The target is an S24 family peptidase from Arcobacter arenosus, possibly just one domain of it: MKLEYIDIFDDNKTKVLIIQRDLINDEEFNEKSLFALIVDGKSMQPKILDKEVIVVDLSQKIVLDEKIYVVHFEGKMWVKKYDETSQNFISINPEFSHLVYNKDEVHIVGKVLDISR

The starting design is a 72-residue minibinder: MSREERIRELRRIIREKAKEHAEELRKRNKSKPSKAVMLVVLMSKIFSDMPDIDEDAWRVAKEEAAEVIEKQ

Computed backbone of the complex, before any changes:
């Protein structure tokens, strides 16, 4: 399948991500609600690299333990892991462990798909 | 209803939602997000109100969200 995204590191040009369905590890996702985004930052390293293109399913708003979501708060967008025990969105990179949001503080943009490289 | 009539109704509803969410975001945001961030956030908020996402709804939402962003 093909998804358009805006490359904020290349003059906001529209580019195309090509995804082979066999590489998507998630058991369920809605193909019609996928949005591709380029990552700006290191808060999810080593799992998600700076400038990596991720795919977000905008239809998945119910959070699950250990799953990764894009969240939005006050004009900023973050890639975070959901921790059910604390009910918080947390960073994987320990350098960013202070950037924690309760699930009720943010808009959940959608679930990040687990795609094999 | 015909597909064209459905698309016109989708556009009417989605345009209104896009304007409402964009205004709410403008009031609540402490920094101005990029157009890319605004696009995905607006689409996400529109679809929080409309859980049935099909190809026509997706396309209309992308068009209307982009238009609202350009007018800011």
């Amino acid at each position: 399948m093909k998804l358009e995204y805006i490359d904020i590191f290349d003059d906001n040009k529209t580019k195309v991500l090509i995804i082979q369905r066999d590489l998507i590890n998630d058991e369920e996702f809605n193909e019609k609600s996928l949005f591709a985004l380029i990552v700006d930052g290191k808060s999810m390293q080593p799992k998600i690299l700076d400038k990596e293109v991720i795919v977000v399913d905008l239809s998945q708003k119910i959070v699950l333990d250990e799953k990764i979501y894009v969240v939005h708060f006050e004009g900023k967008m973050w890639v975070k892991k959901y921790d059910e025990t604390s009910q918080n969105f947390i960073s994987i990179n320990p350098e960013f462990s202070h950037l924690v949001y309760n699930k009720d503080e943010v808009h959940i943009v959608g679930k990040v798909l687990d795609i094999s490289r | 209803m015909s597909r064209e009539e459905r698309i016109r109704e989708l556009r009417r509803i989605i345009r209104e939602k896009a304007k409402e969410h964009a205004e709410e975001l403008r009031k609540r945001n402490k920094s101005k997000p990029s157009k890319a961030v605004m696009l995905v956030v607006l689409m996400s908020k529109i679809f929080s109100d409309m859980p049935d996402i099909d190809e026509d709804a997706w396309r209309v939402a992308k068009e209307e969200a982009a238009e609202v962003i350009e007018k800011q």

The binder lays its second helix across the target's strands. Binder L39, V40 and M43 gather around target F35, while V37 meets target M77 and V41 meets target H72. Binder S44 hydrogen-bonds to target K61, H107 and the backbone of V109. On one flank, the first helix and the following loop reach target E74 and G75; on the other, W58 of the third helix rests on target S33, L34, F35 and L58.

All structures and effects on binding here are a model's presumably sensible estimates, and none has been measured. Each round mutates the binder and is judged against the parent sequence, the best design up to that point.

The first round is N29Y+P33M+A36L. N29, in the first helix, touches target E74 and G75 and hydrogen-bonds to the G75 backbone; loop residue P33 touches G75, and A36 touches target I6. The combination is predicted to be advantageous and becomes the parent sequence. Y29 and M33 both reach target H72, and L36 stays on I6. The hydrogen bond to G75 goes, as does one from binder K30 to target E74, but binder I53 gains one to target N30. Larger side chains probably cover this flank better, though no single mutation can be credited.

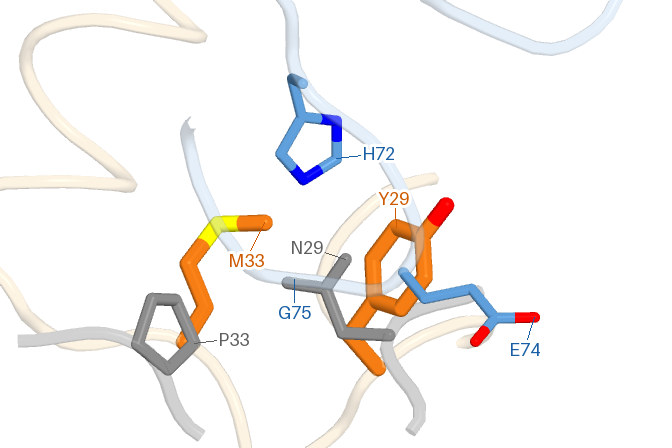
N29Y and P33M beside target H72, E74 and G75, with old side chains gray, new ones orange and target residues blue. Here and below, any dashes link polar atoms that lie close in one sampled model; the text follows the consensus of the predictions, so the two can differ.

Next comes S44V+S48T+I53V. S44 holds its hydrogen bonds mid-interface, S48 grazes target K61 and H107, and loop residue I53 meets target N30, S33 and S59. The predicted effect is severely damaging. The model can no longer place the binder reliably. Valine lacks the hydroxyl that S44 bonds through, a plausible cause, although the other mutations may contribute.

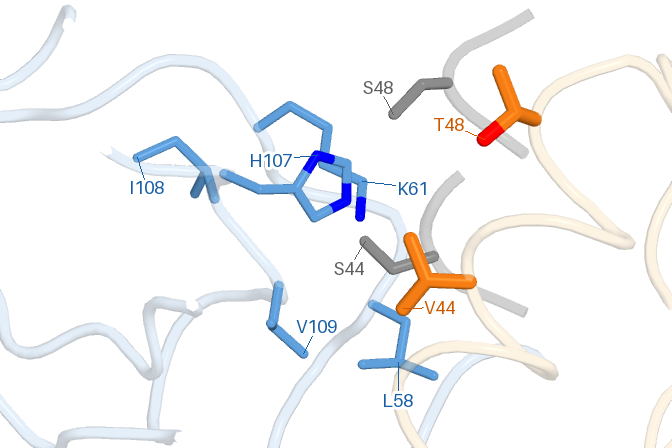
S44V and S48T with target L58, K61, H107, I108 and V109.

M33T+I53T+E55L alters both flanks. M33 lies against target H72 and G75, I53 against target S33 and S59, and E55 only brushes target K32. This too is predicted to be very damaging. L55 settles against K32, but both threonines make only faint contact, and I53's backbone bond to target N30 disappears. Threonine may be too short or polar to replace these hydrophobic side chains.

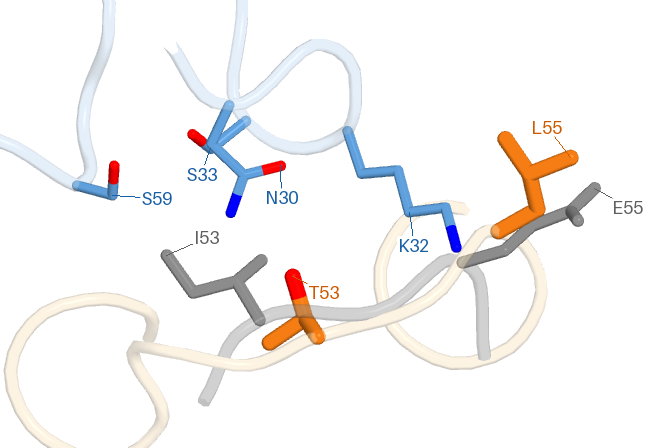
I53T and E55L near target N30, K32, S33 and S59.

Y29F+S44E removes the hydroxyl from Y29, which covers target H72, E74 and G75, and puts an acid at S44, beside target K61. The prediction is heavily damaging, and no dependable binding mode emerges. Glutamate could in principle pair with lysine, but it may not fit where serine does. Y29F cannot be judged separately.

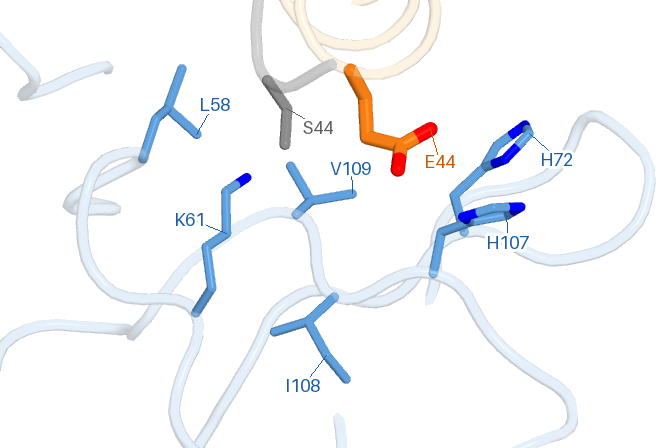
S44E with target L58, K61, H72, H107, I108 and V109.

In L39E+V41I+E55F, the old residues touch target F35, H72 and, faintly, K32, respectively. Together the mutations are predicted to be strongly damaging. Each new residue contacts the same partner, but binder W58 leaves F35 and S44 loses some packing. A charged carboxylate against the F35 ring is a likely cost.

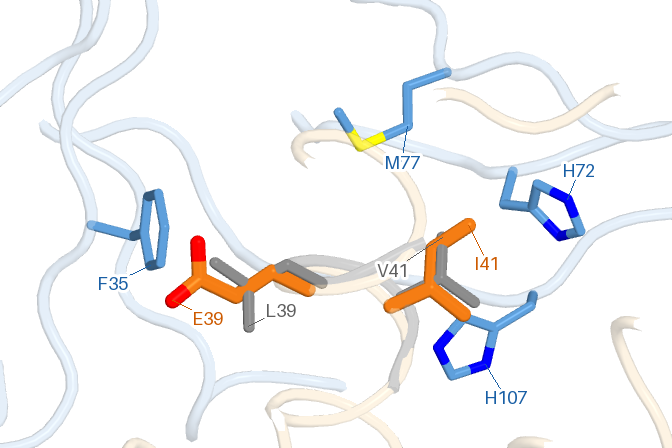
V41I and L39E among target F35, H72, M77 and H107.

K45Y changes a second-helix lysine that leans on target H107. It is predicted to be damaging. Tyrosine keeps that contact, but binder S44 loses target L58 and binder I53 loses its bond to target N30, suggesting that the bulky ring shifts how the binder sits.

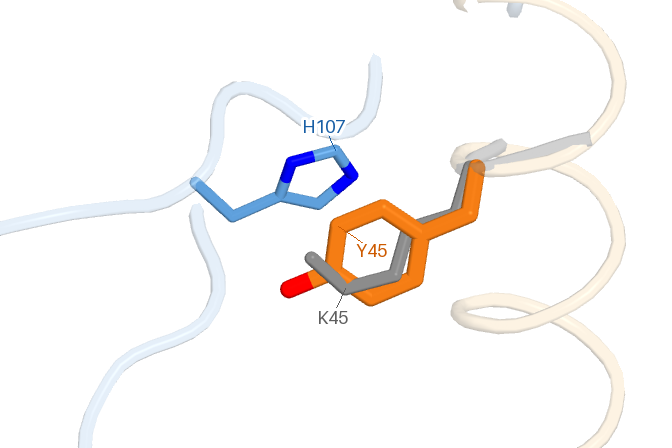
K45Y next to target H107.

K32Y+L39H+K45R follows. The binder's K32 skims target G75, L39 rests on target F35, and K45 on target H107. The set is predicted to be highly damaging. Y32 gains a closer contact with G75, while H39 and R45 scarcely reach their partners. As with L39E, a more polar residue may serve F35 poorly, though neither round isolates position 39.

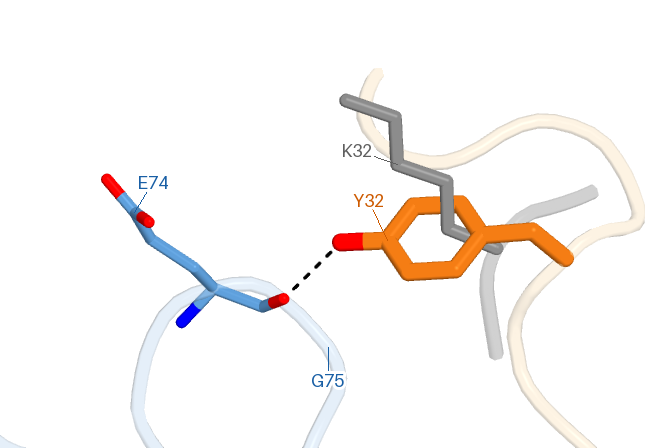
Binder K32Y near target E74 and G75.

M43Q+K45Q+W58L replaces M43 on target F35, K45 on target H107, and W58, which spans target K32 through F35 and also L58. The predicted result is damaging. Q43 keeps F35 and adds target L58, Q45 nearly leaves H107, and the new leucine holds only target K32. Binder I53 loses two contacts while other residues gain some, so the cause is unclear.

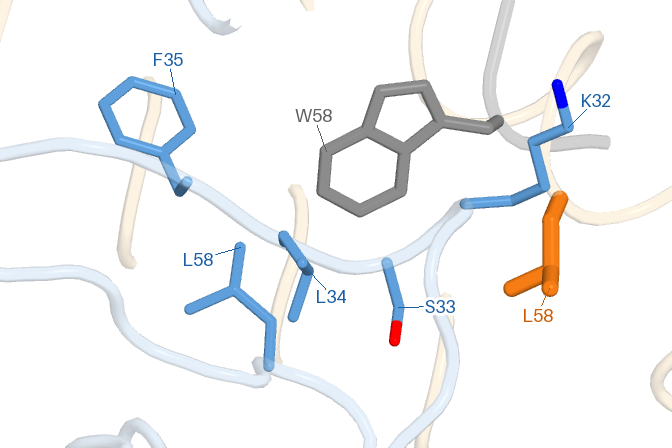
Binder W58L with target K32, S33, L34, F35 and L58.

S44Q is a lone mutation at the serine that bonds to target K61, H107 and V109. It is predicted to be severely damaging, leaving the binder without a well-defined placement. Glutamine can also form hydrogen bonds, so polarity is evidently not enough; the site probably needs a polar group close to the helix.

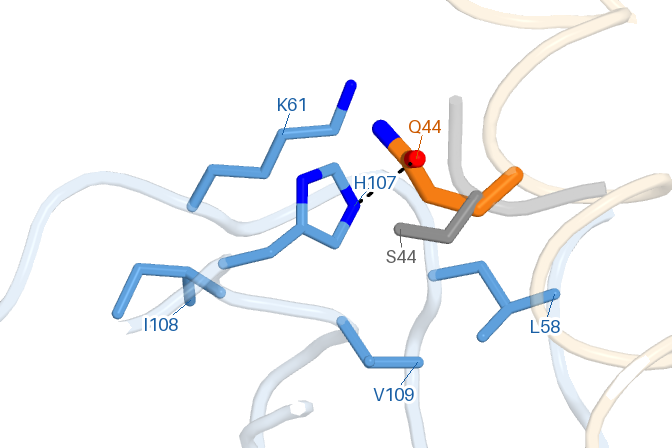
S44Q with target L58, K61, H107, I108 and V109.

L39W+V40L enlarges two residues that contact target F35, with V40 also touching target M77. The pair is predicted to be very damaging. No convincing complex forms. Both residues remain hydrophobic, so crowding at one or both positions is the likely explanation.

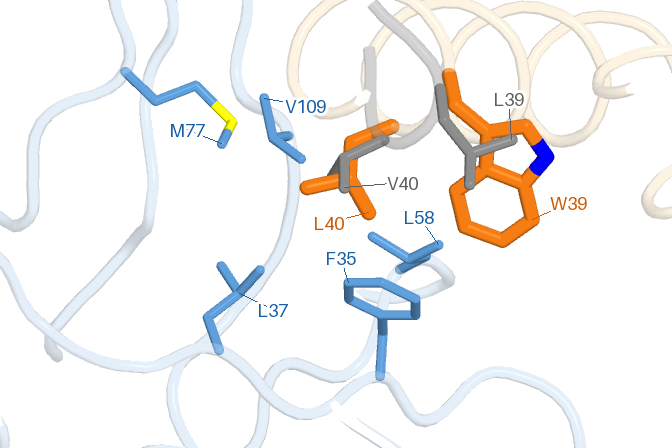
V40L and L39W amid target F35, L37, L58, M77 and V109.

S44G+D54Y strips the side chain from S44, the partner of target K61 and V109, and enlarges D54, a loop residue that grazes target K32. Here the prediction is again strongly damaging, and the binder's position becomes uncertain. Glycine offers no hydroxyl and tends to weaken helices, although Y54 may share the blame.

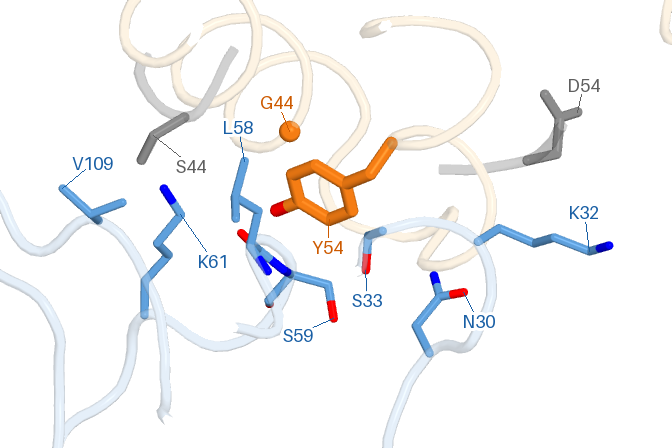
S44G and D54Y, laid onto the parent's pose, with target N30, K32, S33, L58, S59, K61 and V109.

V37T swaps a methyl for a hydroxyl on a second-helix residue touching target M77. It is predicted to be advantageous and joins the parent sequence. Threonine has nearly valine's shape and keeps the same contact, so the contacts do not explain the gain.

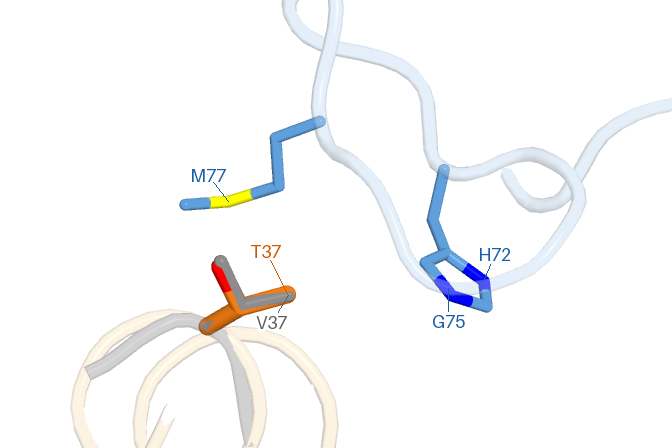
V37T with target H72, G75 and M77.

R26L+K45L pairs a first-helix position lacking any consistent target contact with the lysine on target H107. The model predicts a damaging effect. L26 stays out of the interface and L45 keeps H107, but binder S44 no longer lies against H107, and binder I53 loses target N30 and S59. As with K45Y, the binder may sit slightly differently.

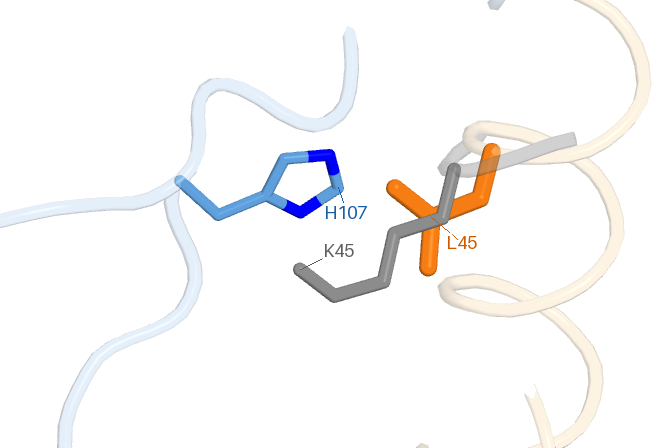
K45L next to target H107.

W58S+K62R changes the third helix, where W58 covers target K32 through F35 and L58, and K62 now has no lasting contact. The pair is predicted to be advantageous and is carried forward. S58 hydrogen-bonds to the backbone of target K32, and R62 lies on target F35. Binder L36, M43 and F47 gain contacts with target F35, L58 and S33, respectively, while S44 and I53 lose some. Removing the large ring may let neighbors close in. Similar gains accompanied W58L, however, so the serine's bond or the arginine may be what matters.

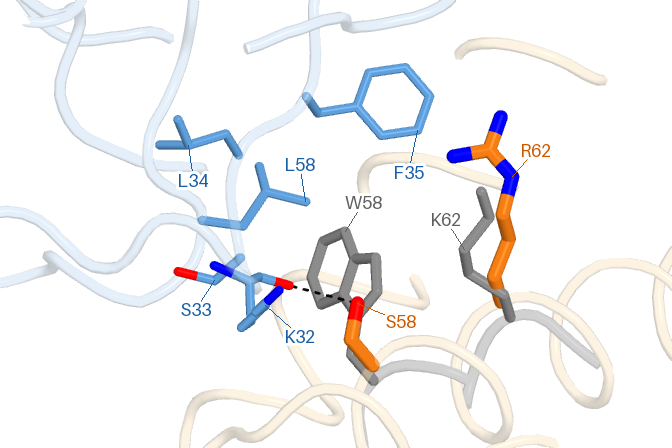
W58S and K62R with target K32, S33, L34, F35 and L58.

K45H+A57V+I69A combines the lysine on target H107 with two third-helix residues that make no regular target contact. It is predicted to be advantageous, giving a new parent sequence. None of the three new residues holds onto the target, though binder V40 gains target L58. The benefit may be indirect, and contact between position 45 and H107 appears dispensable.

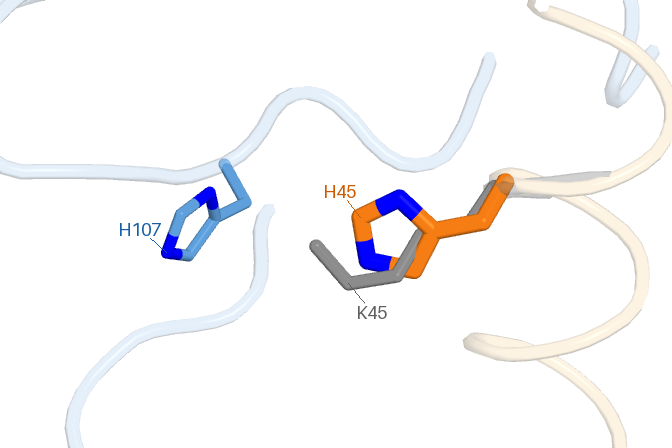
K45H near target H107.

S58W restores tryptophan in place of the serine bonded to target K32. The reversal is predicted to be damaging. Tryptophan touches target S33 and bonds to the backbone of target L34, but the K32 bond is lost, binder L36 leaves target F35, and V40 leaves target L58. In this background serine is favored, probably because it bonds to K32 while leaving room for the second helix.

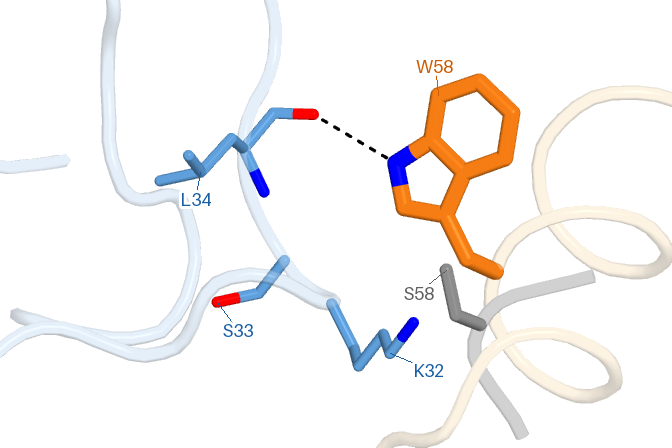
S58W with target K32, S33 and L34.

The best design carries N29Y+P33M+A36L+V37T+K45H+A57V+W58S+K62R+I69A. It is predicted to be far better than the start, with a confidently modelled interface: MSREERIRELRRIIREKAKEHAEELRKRYKSKMSKLTMLVVLMSHIFSDMPDIDEDVSRVAREEAAEVAEKQ

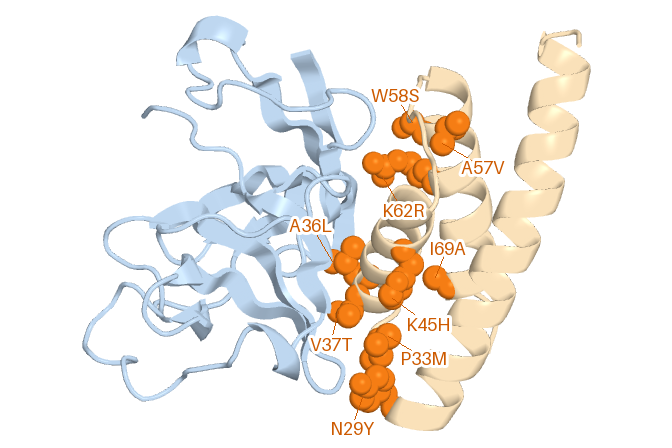
The final complex, with the target pale blue, the binder pale orange and side chains that differ from the start as orange spheres.

The predictions favor a snug hydrophobic face on the second helix, with binder L36, L39, V40 and M43 around target F35, F47 on target L58, and V41 on target H72. Serine at 44 is the clearest preference: it bonds to target K61 and the V109 backbone, and every variant replacing it loses a reliable placement. Threonine suits position 37, against target M77. On one flank, large side chains such as Y29 and M33 cover target H72. On the other, the model favors I53 beside target N30 and S33, a small polar residue at 58 for the backbone of target K32, and R62 on F35. The predictions argue against replacing S44, adding tyrosine at 45 or returning to tryptophan at 58. Less certainly, since these mutations came in groups, they disfavor polar residues at 39, extra bulk at 39 and 40, and shorter side chains at 33 and 53.